Researcher: We are discussing an antibody Fv against the bacterial large ribosomal subunit protein uL24, and both sequences matter here. The target is MKIKKNDNVLVVKGKDRGKTGRVIAVFPKTSKIIVEGLNIYKKHAKPSPKYPQGGIMDVNMPISSANIQVICPNCSKATRVSFKNSGKDKRRVCRKCGEVIDATV
The starting heavy and light variable domains are VH: EVQLQQSGAELVKPGASVKLSCTASGFTFTEYTYHWVKQRPEQGLEWIGRISVLLGTKKYDPKFQGKATITADTSSNSAYLQLSSLTSEDTAVYYCSRTNDFPIIEYWGQGTLVTVSA VL: DIQMTQSPSSLSASLGGKVTITCKASQDVEFELAWYQHKPGKGPRLLIHYVTNLNPGIPSRFSGSGSGRDYSFSISNLEPEDIATYYCLQWEYPWTFGGGTKLEIK

Predicted complex (target, then binder):
């Protein structure tokens, strides 16, 4: 999947268009992601081990990855990414500046 | 806390070169991108270029190609701006800056005044 | 090179009022625009990035909007601390600041 956890992203379509945030979860099978602080809904939570008192809480709902672009750590532009083979690894490359986005090991 | 400490004011003659320093503290130097910005007297801000220590890349405004050289030294946690063939048009305050996580320029040094005088 | 035309070059307004500053780019810069506040003797302060996103710690009386080539920045409920010069910045290479707007408060 082109978007990874901890990427910074820009919403380019939909209700949160123009907003930025950090990816906190990725769901490859449904092509959805959760972005910190975006697509928040109010939910009545029943008491549970994670929420012992329950109550009203905010829940980050998934956003379609089709509405999202990665913010390039080199050129600071919202971009689609391509892949470049580097030995045995595929690395993400910014389509706007051509630099590798992923940190080198 | 994020700190960028710049070297002191320079008084230099036309035709000379000068090398300005910007020393980082309060964060991991190698994880960020550093920009240099020029401000001439009574004028606005002008971008010179950047160096990404993390990615090992550089980029300059074409107007500063050949005039400016940006480098970094991980052993001293410092970024540098070298200006060559100085003229009176190079008289300015020079700022170093560090990006935030998006990465957009957010943190600035105090500026270094360079005065080019015969 | 992309030219950034910032208007007005200076303006004066009353405390508690509202001001709007504009930047027009010579080409589409989409989301790649930020706004800075610059006071004498200090480095610039980042207010807004990616057109509309408030930087942490910036009051909500600052706002940004725009698209394409035309961008606006507004301050409502003006306070004495807002006396400064304001700049837009775009980064559709090379990174380019607007010419600045001096704000004075009567």
């Amino acid at each position: 999947m082109k978007i990874k956890k901890n990427d910074n992203v820009l919403v380019v379509k939909g209700k949160d268009r123009g907003k930025t945030g950090r990816v906190i979860a990725v769901f490859p099978k449904t092509s959805k992601i959760i972005v910190e602080g975006l697509n928040i809904y109010k939910k009545h939570a029943k008491p549970s081990p994670k929420y012992p008192q329950g109550g009203i809480m905010d829940v980050n709902m998934p956003i379609s990855s089709a509405n999202i672009q990665v913010i390039c750590p080199n050129c600071s532009k919202a971009t689609r990414v391509s892949f470049k083979n580097s030995g045995k690894d595929k690395r993400r490359v910014c389509r706007k500046c051509g630099e590798v986005i992923d940190a080198t090991v | 806390e994020v700190q960028l400490q710049q070297s002191g004011a320079e008084l230099v003659k036309p035709g000379a070169s000068v090398k300005l320093s910007c020393t980082a503290s309060g964060f991991t130097f190698t994880e960020y991108t550093y920009h240099w910005v020029k401000q001439r007297p009574e004028q606005g801000l002008e971008w010179i270029g950047r160096i990404s220590v993390l990615l090992g890349t550089k980029k300059y405004d074409p107007k500063f190609q050949g005039k400016a050289t940006i480098t970094a030294d991980t052993s001293s946690n410092s970024a540098y701006l070298q200006l060559s063939s100085l003229t009176s048009e190079d008289t300015a305050v020079y700022y170093c800056s560090r990006t935030n996580d998006f990465p957009i320029i957010e943190y600035w040094g105090q500026g270094t005044l360079v005065t080019v005088s015969a | 090179d992309i030219q950034m035309t910032q208007s007005p070059s200076s303006l004066s307004a009353s405390l508690g009022g509202k001001v709007t500053i504009t930047c027009k780019a010579s080409q589409d810069v989409e989301f790649e625009l930020a706004w800075y506040q610059h006071k004498p003797g200090k480095g610039p302060r980042l207010l807004i990035h990616y057109v509309t996103n408030l930087n942490p710690g910036i009051p909500s009386r600052f706002s940004g909007s725009g698209s394409g080539r035309d961008y606006s920045f507004s301050i409502s409920n003006l306070e004495p601390e807002d006396i400064a010069t304001y700049y837009c910045l775009q980064w559709e290479y090379p990174w380019t600041f607007g010419g600045g707007t001096k704000l004075e408060i009567k």
Where does the antibody sit?

Modeller: On a face built from strand residues such as N8, L10, G18 to T20, I71, S76 and K77, with loop residues P73, N74, K96 and E99 around it. Heavy R50, L55 and T57 meet N74, while heavy D101, F102 and P103 cover N8, T20, I71, P73 and S76. Light F31, Y50 and N53 cover L10 to T20, and light E32, W91, E92 and W95 gather around S76, K77 and K96. Residues are numbered sequentially along each chain, not by an antibody scheme. Structures and binding effects here are all model predictions, not experimental findings.

Researcher: Start with heavy R50L. R50, in CDR-H2, uses its side chain to hydrogen-bond the backbone of N74. Does the mutant bind more or less avidly than the parent?

Modeller: Far less avidly, by prediction, so the starting design remains the parent. The model gives no reliable placement for L50, so no new contacts can be read. Leucine is nonpolar and cannot replace arginine's hydrogen bond, which probably contributes to the loss.

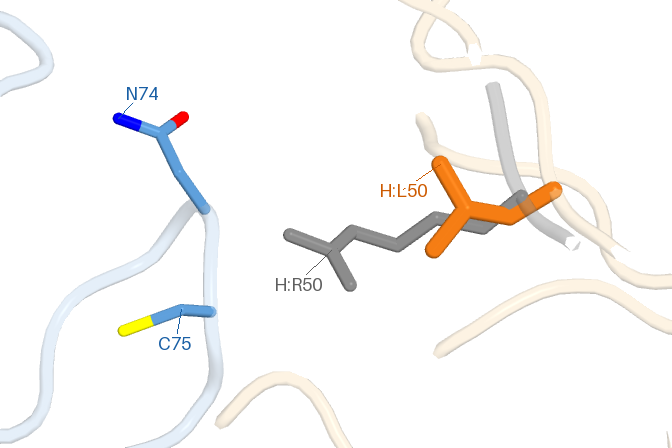
Close-up of heavy R50L, with the old side chain in gray, the new one in orange, and target residues N74 and C75 in blue. In every panel, a dashed line is a polar contact in that particular model; the text follows the consensus of the predictions, so the two can differ.

Researcher: Next, light Y50R, in CDR-L2. Y50 lies against L10, T20 and I71, and its side chain hydrogen-bonds the backbone of S76. Would this be a gain or a loss for binding?

Modeller: A loss, according to the model, and the parent stands. R50 keeps I71 and the S76 hydrogen bond but gives up L10 and T20. Nearby, heavy F102 leaves I71, light F31 leaves V12, and light N53 loses its hydrogen bond to the T20 side chain. A likely reason is that a charged, non-aromatic side chain suits this partly greasy patch less well than tyrosine.

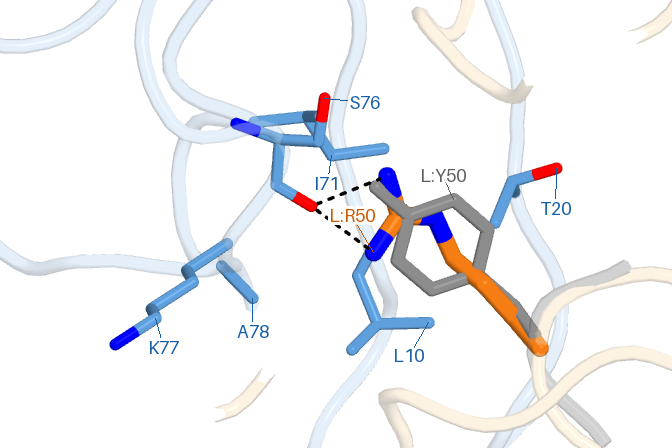
Close-up of light Y50R, with target residues L10, T20, I71, S76, K77 and A78.

Researcher: Now light E32N, in CDR-L1. E32 touches K77 and forms a salt bridge with K96. Is predicted binding worse or better?

Modeller: Better, so this mutant becomes the parent. N32 still touches K77, and neighbouring light E30 now pairs with K96. Light W91 also reaches K77, and the backbone of light E92 hydrogen-bonds it. There are costs: F31 loses V12 and G18, and Y50 loses L10. The negative charge facing K96 is still supplied, which may be why losing E32's charge is tolerated; the contacts don't fully explain the improvement.

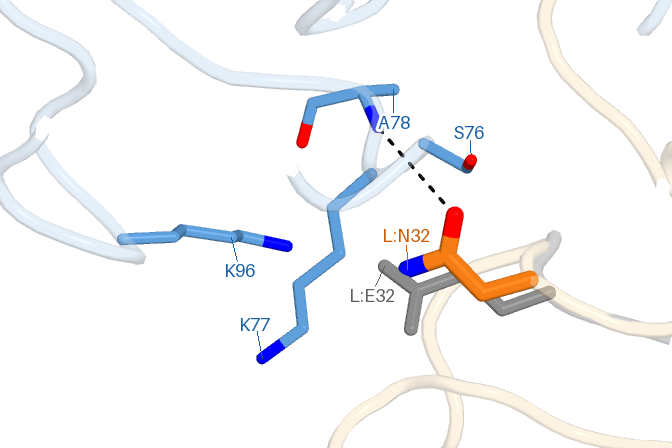
Close-up of light E32N, with target residues S76, K77, A78 and K96.

Researcher: On that new parent, take heavy T57V + I104P. T57, in CDR-H2, hydrogen-bonds N74 and rests against N74 and E99; I104, in CDR-H3, only grazes S76. True or false: the pair strengthens binding?

Modeller: False; binding is predicted to be much weaker, and the E32N design stays as parent. V57 retains only E99, and P104 still just grazes S76. Heavy P103 loses P73 and its backbone hydrogen bond to S76, and light W95 loses S76, though F31 regains G18. Valine cannot make threonine's hydrogen bond, but this mutant cannot say how much each substitution costs.

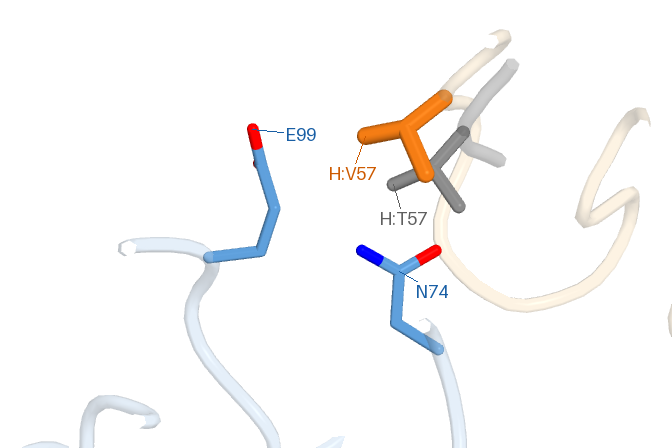
Close-up of heavy T57V, with target residues N74 and E99.

Researcher: I'm curious whether light E30V + Y50L holds the target more firmly. In this parent, E30 pairs with K96, while Y50 covers T20 and I71 and hydrogen-bonds the backbone of S76.

Modeller: No, far less firmly in the model, so the parent is kept. V30 has no steady contact, and L50 meets only L10. F102 leaves N8 for S76, N32 loses K77 and N53 loses K19, while E92 gains a salt bridge with K77. The pair removes a charge facing a lysine and a hydroxyl that can hydrogen-bond, which plausibly hurts, but the two effects are not separated.

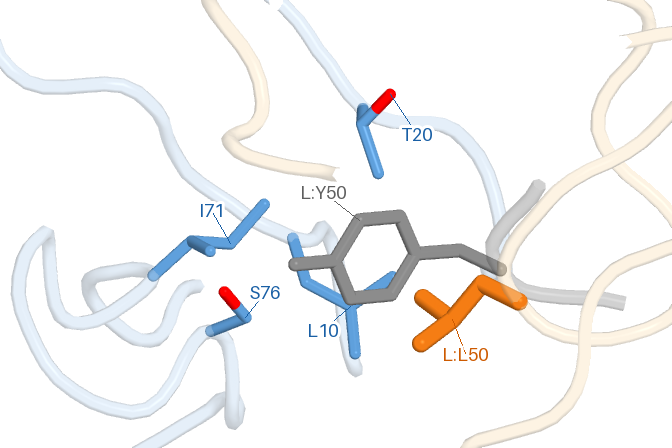
Close-up of light Y50L, with target residues L10, T20, I71 and S76.

Researcher: Back to heavy T57, with its N74 hydrogen bond and its contacts to N74 and E99. Would T57N be expected to raise or lower binding?

Modeller: Neither; it is predicted to leave binding about the same, and the parent is retained. N57 keeps the hydrogen bond to N74 and the contact with E99, losing only some packing against N74. Asparagine is polar like threonine, which probably explains the tolerance.

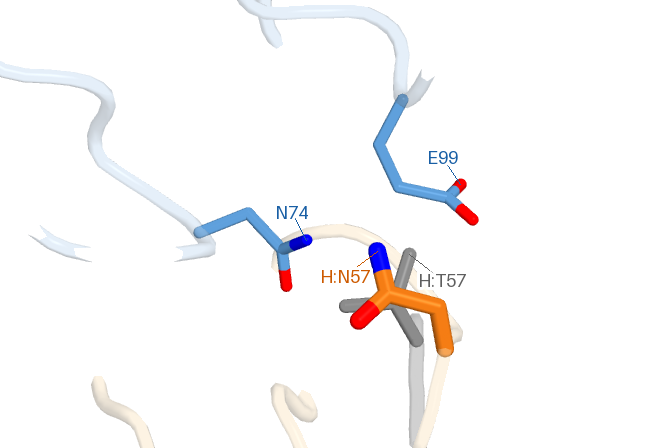
Close-up of heavy T57N, with target residues N74 and E99.

Researcher: What about heavy I104R, replacing the isoleucine that grazes S76? Is the mutant bound more or less avidly?

Modeller: Much less avidly, the model suggests, and the parent is unchanged. R104 has no steady target contact, and both P103 and W95 lose their packing against S76. F102 gains G21 and F31 gains G18, without rescuing the prediction. A large, charged side chain may simply be a poor replacement for a nonpolar one here, disturbing its neighbours.

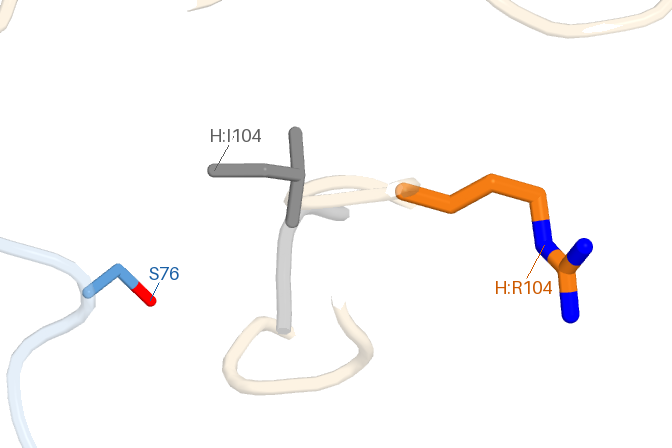
Close-up of heavy I104R, with target residue S76.

Researcher: Then heavy P103V + light E92F. P103 rests against P73 and S76, and its backbone hydrogen-bonds S76. E92, in CDR-L3, has a backbone hydrogen bond to K77 and a salt bridge with K96. Gain or loss?

Modeller: A large loss, as predicted, so the parent holds. V103 keeps every P103 contact and adds I71. F92 keeps the backbone hydrogen bond and lies against K77, but the salt bridge is gone. W91 also loses K77, while F102 gains G21 and light H49 hydrogen-bonds T20. Phenylalanine has no charge to offer K96, a possible cause, though the pair leaves blame unassigned.

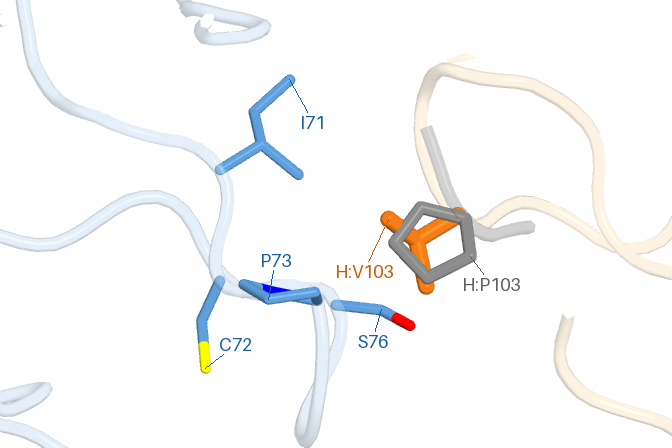
Close-up of heavy P103V, with target residues I71, C72, P73 and S76.

Researcher: Consider light N53D + Y93D. N53, in CDR-L2, touches K19 and T20 and hydrogen-bonds the T20 side chain and the backbones of G18 and T20. Y93, in CDR-L3, just grazes K77. Better or worse?

Modeller: Worse, by prediction; the parent remains. D53 keeps its contacts except the hydrogen bond to G18, and D93 forms a salt bridge with K77. F31 and Y50 regain V12 and L10, while E92 exchanges its backbone hydrogen bond to K77 for packing. The contacts don't clearly explain the drop, and a new salt bridge evidently doesn't guarantee a gain.

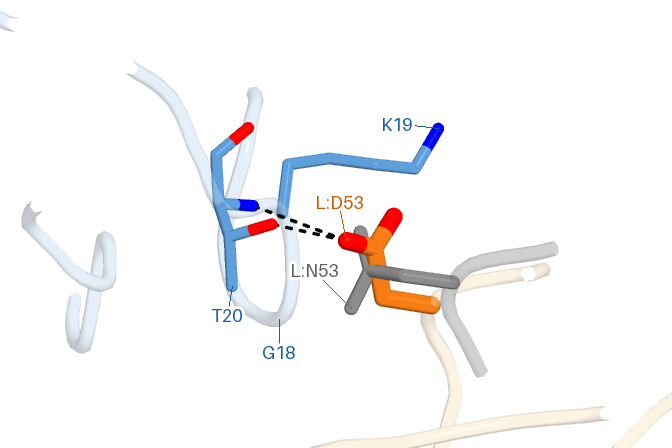
Close-up of light N53D, with target residues G18, K19 and T20.

Researcher: True or false: heavy L54R + P103A strengthens binding? L54, in CDR-H2, has no steady contact, and P103 still rests against P73 and S76 with its backbone hydrogen bond to S76.

Modeller: True; binding is predicted to improve, and this mutant is the new parent, with E32N carried along. R54 hydrogen-bonds the backbone of I101 and lies against A103 of the target. Heavy A103 preserves all of P103's contacts. F102 gains G21, F31 gains G18 and H49 touches T20, while N32 and W91 lose K77 and E92 loses K96. The long, polar arginine probably helps by reaching a loop leucine did not touch, but the pair doesn't prove which substitution matters.

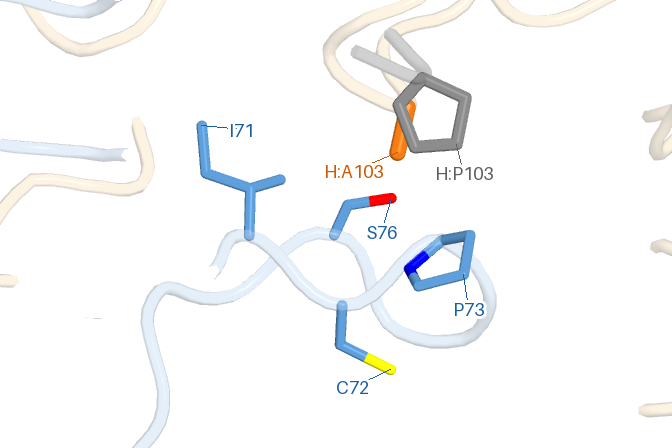
Close-up of heavy P103A, with target residues I71, C72, P73 and S76.

Researcher: With that parent, does heavy T33V + S52D leave the target bound more firmly? T33, in CDR-H1, grazes P73, and S52, in CDR-H2, grazes N74.

Modeller: No, about as firmly in the model, so the parent stays. V33 grazes both P73 and N74, D52 settles against N74, and L55 adds E99. These are modest contacts at the edge, which may be why little changes.

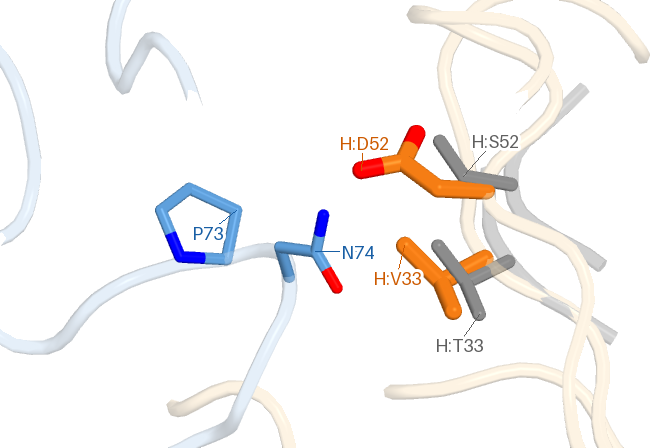
Close-up of heavy T33V + S52D, with target residues P73 and N74.

Researcher: Now heavy I104P alone, at the residue that grazes S76. Raise or lower binding?

Modeller: Lower it greatly, most likely; the parent is not replaced. P104 actually makes fuller contact with S76. But R50 trades its N74 hydrogen bond for packing against C75, D101 trades its backbone hydrogen bond to N8 for packing, and heavy A103 loses P73. H49 gains a hydrogen bond to T20. Proline restricts the backbone, so it may be disturbing the loop.

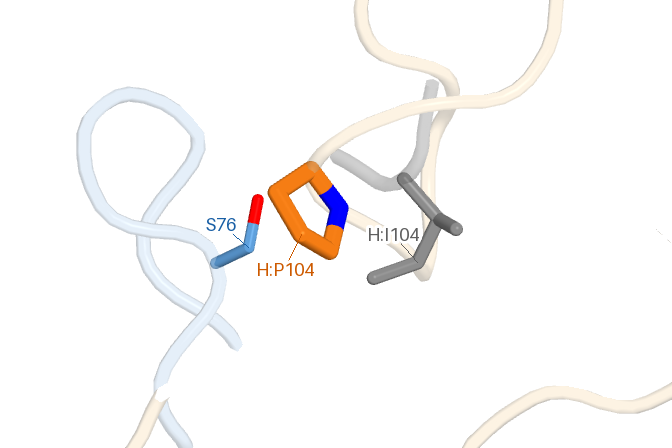
Close-up of heavy I104P, with target residue S76.

Researcher: Light F31I next. F31, in CDR-L1, covers L10, V12, R17 and G18. More avid or less?

Modeller: Less avid, according to the prediction, and the parent carries on. I31 only brushes L10, and W95 loses S76, though H49 hydrogen-bonds T20. Isoleucine is smaller and has no aromatic ring, so it probably covers this patch poorly.

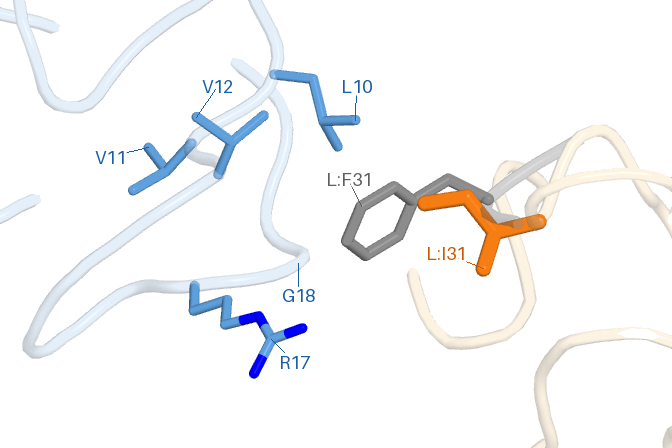
Close-up of light F31I, with target residues L10, V11, V12, R17 and G18.

Researcher: And heavy T33V + I104P, where T33 grazes P73 and I104 grazes S76? A gain or a loss?

Modeller: A loss in the model, so the parent is kept. V33 grazes P73 and N74, and P104 rests against S76. R50 gains C75 and a salt bridge with E99, and S52 hydrogen-bonds N74. Against that, R54 loses A103 of the target, D101 loses its backbone hydrogen bond to N8, and heavy A103 loses P73. The restrictive proline is again a plausible culprit.

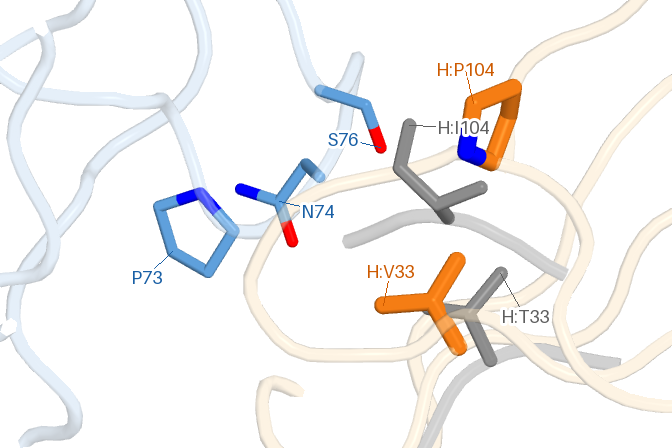
Close-up of heavy T33V + I104P, with target residues P73, N74 and S76.

Researcher: Light P94G changes a CDR-L3 residue with no steady target contact. Is binding better or worse?

Modeller: Worse, by prediction, and the parent survives. G94 makes no steady contact either, but R54 loses A103 of the target and Y50 loses L10. Glycine is more flexible than proline, so the loop may be less well held; the contacts alone don't settle it.

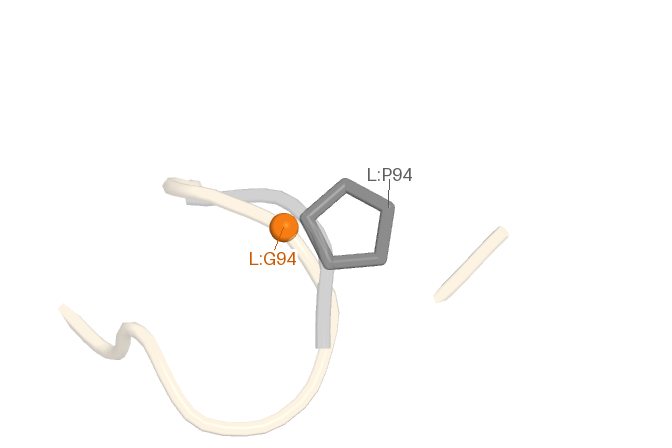
Close-up of light P94G, where no target residue is close enough to be drawn.

Researcher: Finally, heavy T33V by itself, replacing the threonine that grazes P73. True or false: it strengthens binding?

Modeller: False; binding is predicted to be essentially unchanged, and the parent stays. V33 grazes P73 and N74. R50 gains a salt bridge with E99, S52 a hydrogen bond to N74, and R54 one to the backbone of V100. Why these extras bring no predicted gain is unclear from the contacts.

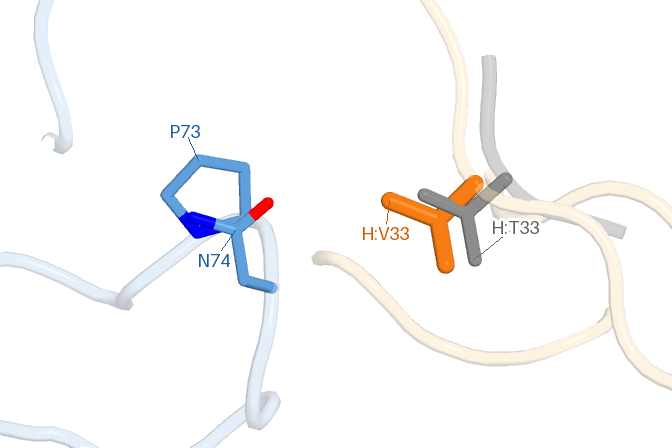
Close-up of heavy T33V, with target residues P73 and N74.

Researcher: So which design comes out on top?

Modeller: The one combining light E32N with heavy L54R + P103A, which is predicted to bind better than the start. Its sequence is VH: EVQLQQSGAELVKPGASVKLSCTASGFTFTEYTYHWVKQRPEQGLEWIGRISVRLGTKKYDPKFQGKATITADTSSNSAYLQLSSLTSEDTAVYYCSRTNDFAIIEYWGQGTLVTVSA VL: DIQMTQSPSSLSASLGGKVTITCKASQDVEFNLAWYQHKPGKGPRLLIHYVTNLNPGIPSRFSGSGSGRDYSFSISNLEPEDIATYYCLQWEYPWTFGGGTKLEIK

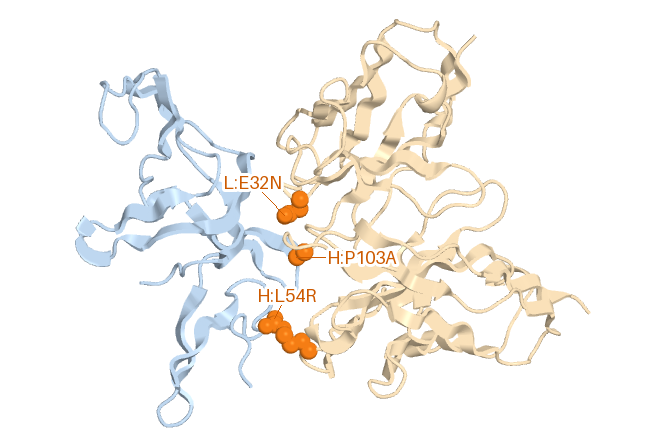
The whole final complex, with the target in pale blue, the binder in pale orange, and the side chains that differ from the start as orange spheres.

Researcher: What does this target want from a binder?

Modeller: The predictions favor an aromatic core on the light chain: F31 over L10, V12, R17 and G18, and Y50 over L10, T20 and I71, with a hydroxyl for S76. Isoleucine at 31 and arginine at 50 both look worse; leucine at 50 was tested only alongside E30V.

On the heavy chain, keep R50, whose side chain can hydrogen-bond N74. Position 57 accepts threonine or asparagine, both polar; valine there remains unresolved. Keep I104 despite its slight contact, since arginine and proline both look costly. Alanine at 103 is compatible with improvement, and R54 adds a reach toward I101 and A103, though their shares are unknown. T33 tolerates valine.

Near K77 and K96, some acidic character seems useful, but E32 itself is dispensable when E30 can pair with K96. Be wary of removing E30 or E92, though neither loss was isolated, and don't assume that an added acid helps: N53D + Y93D is predicted to be worse. Keep light P94 too, because a residue can matter without touching the target.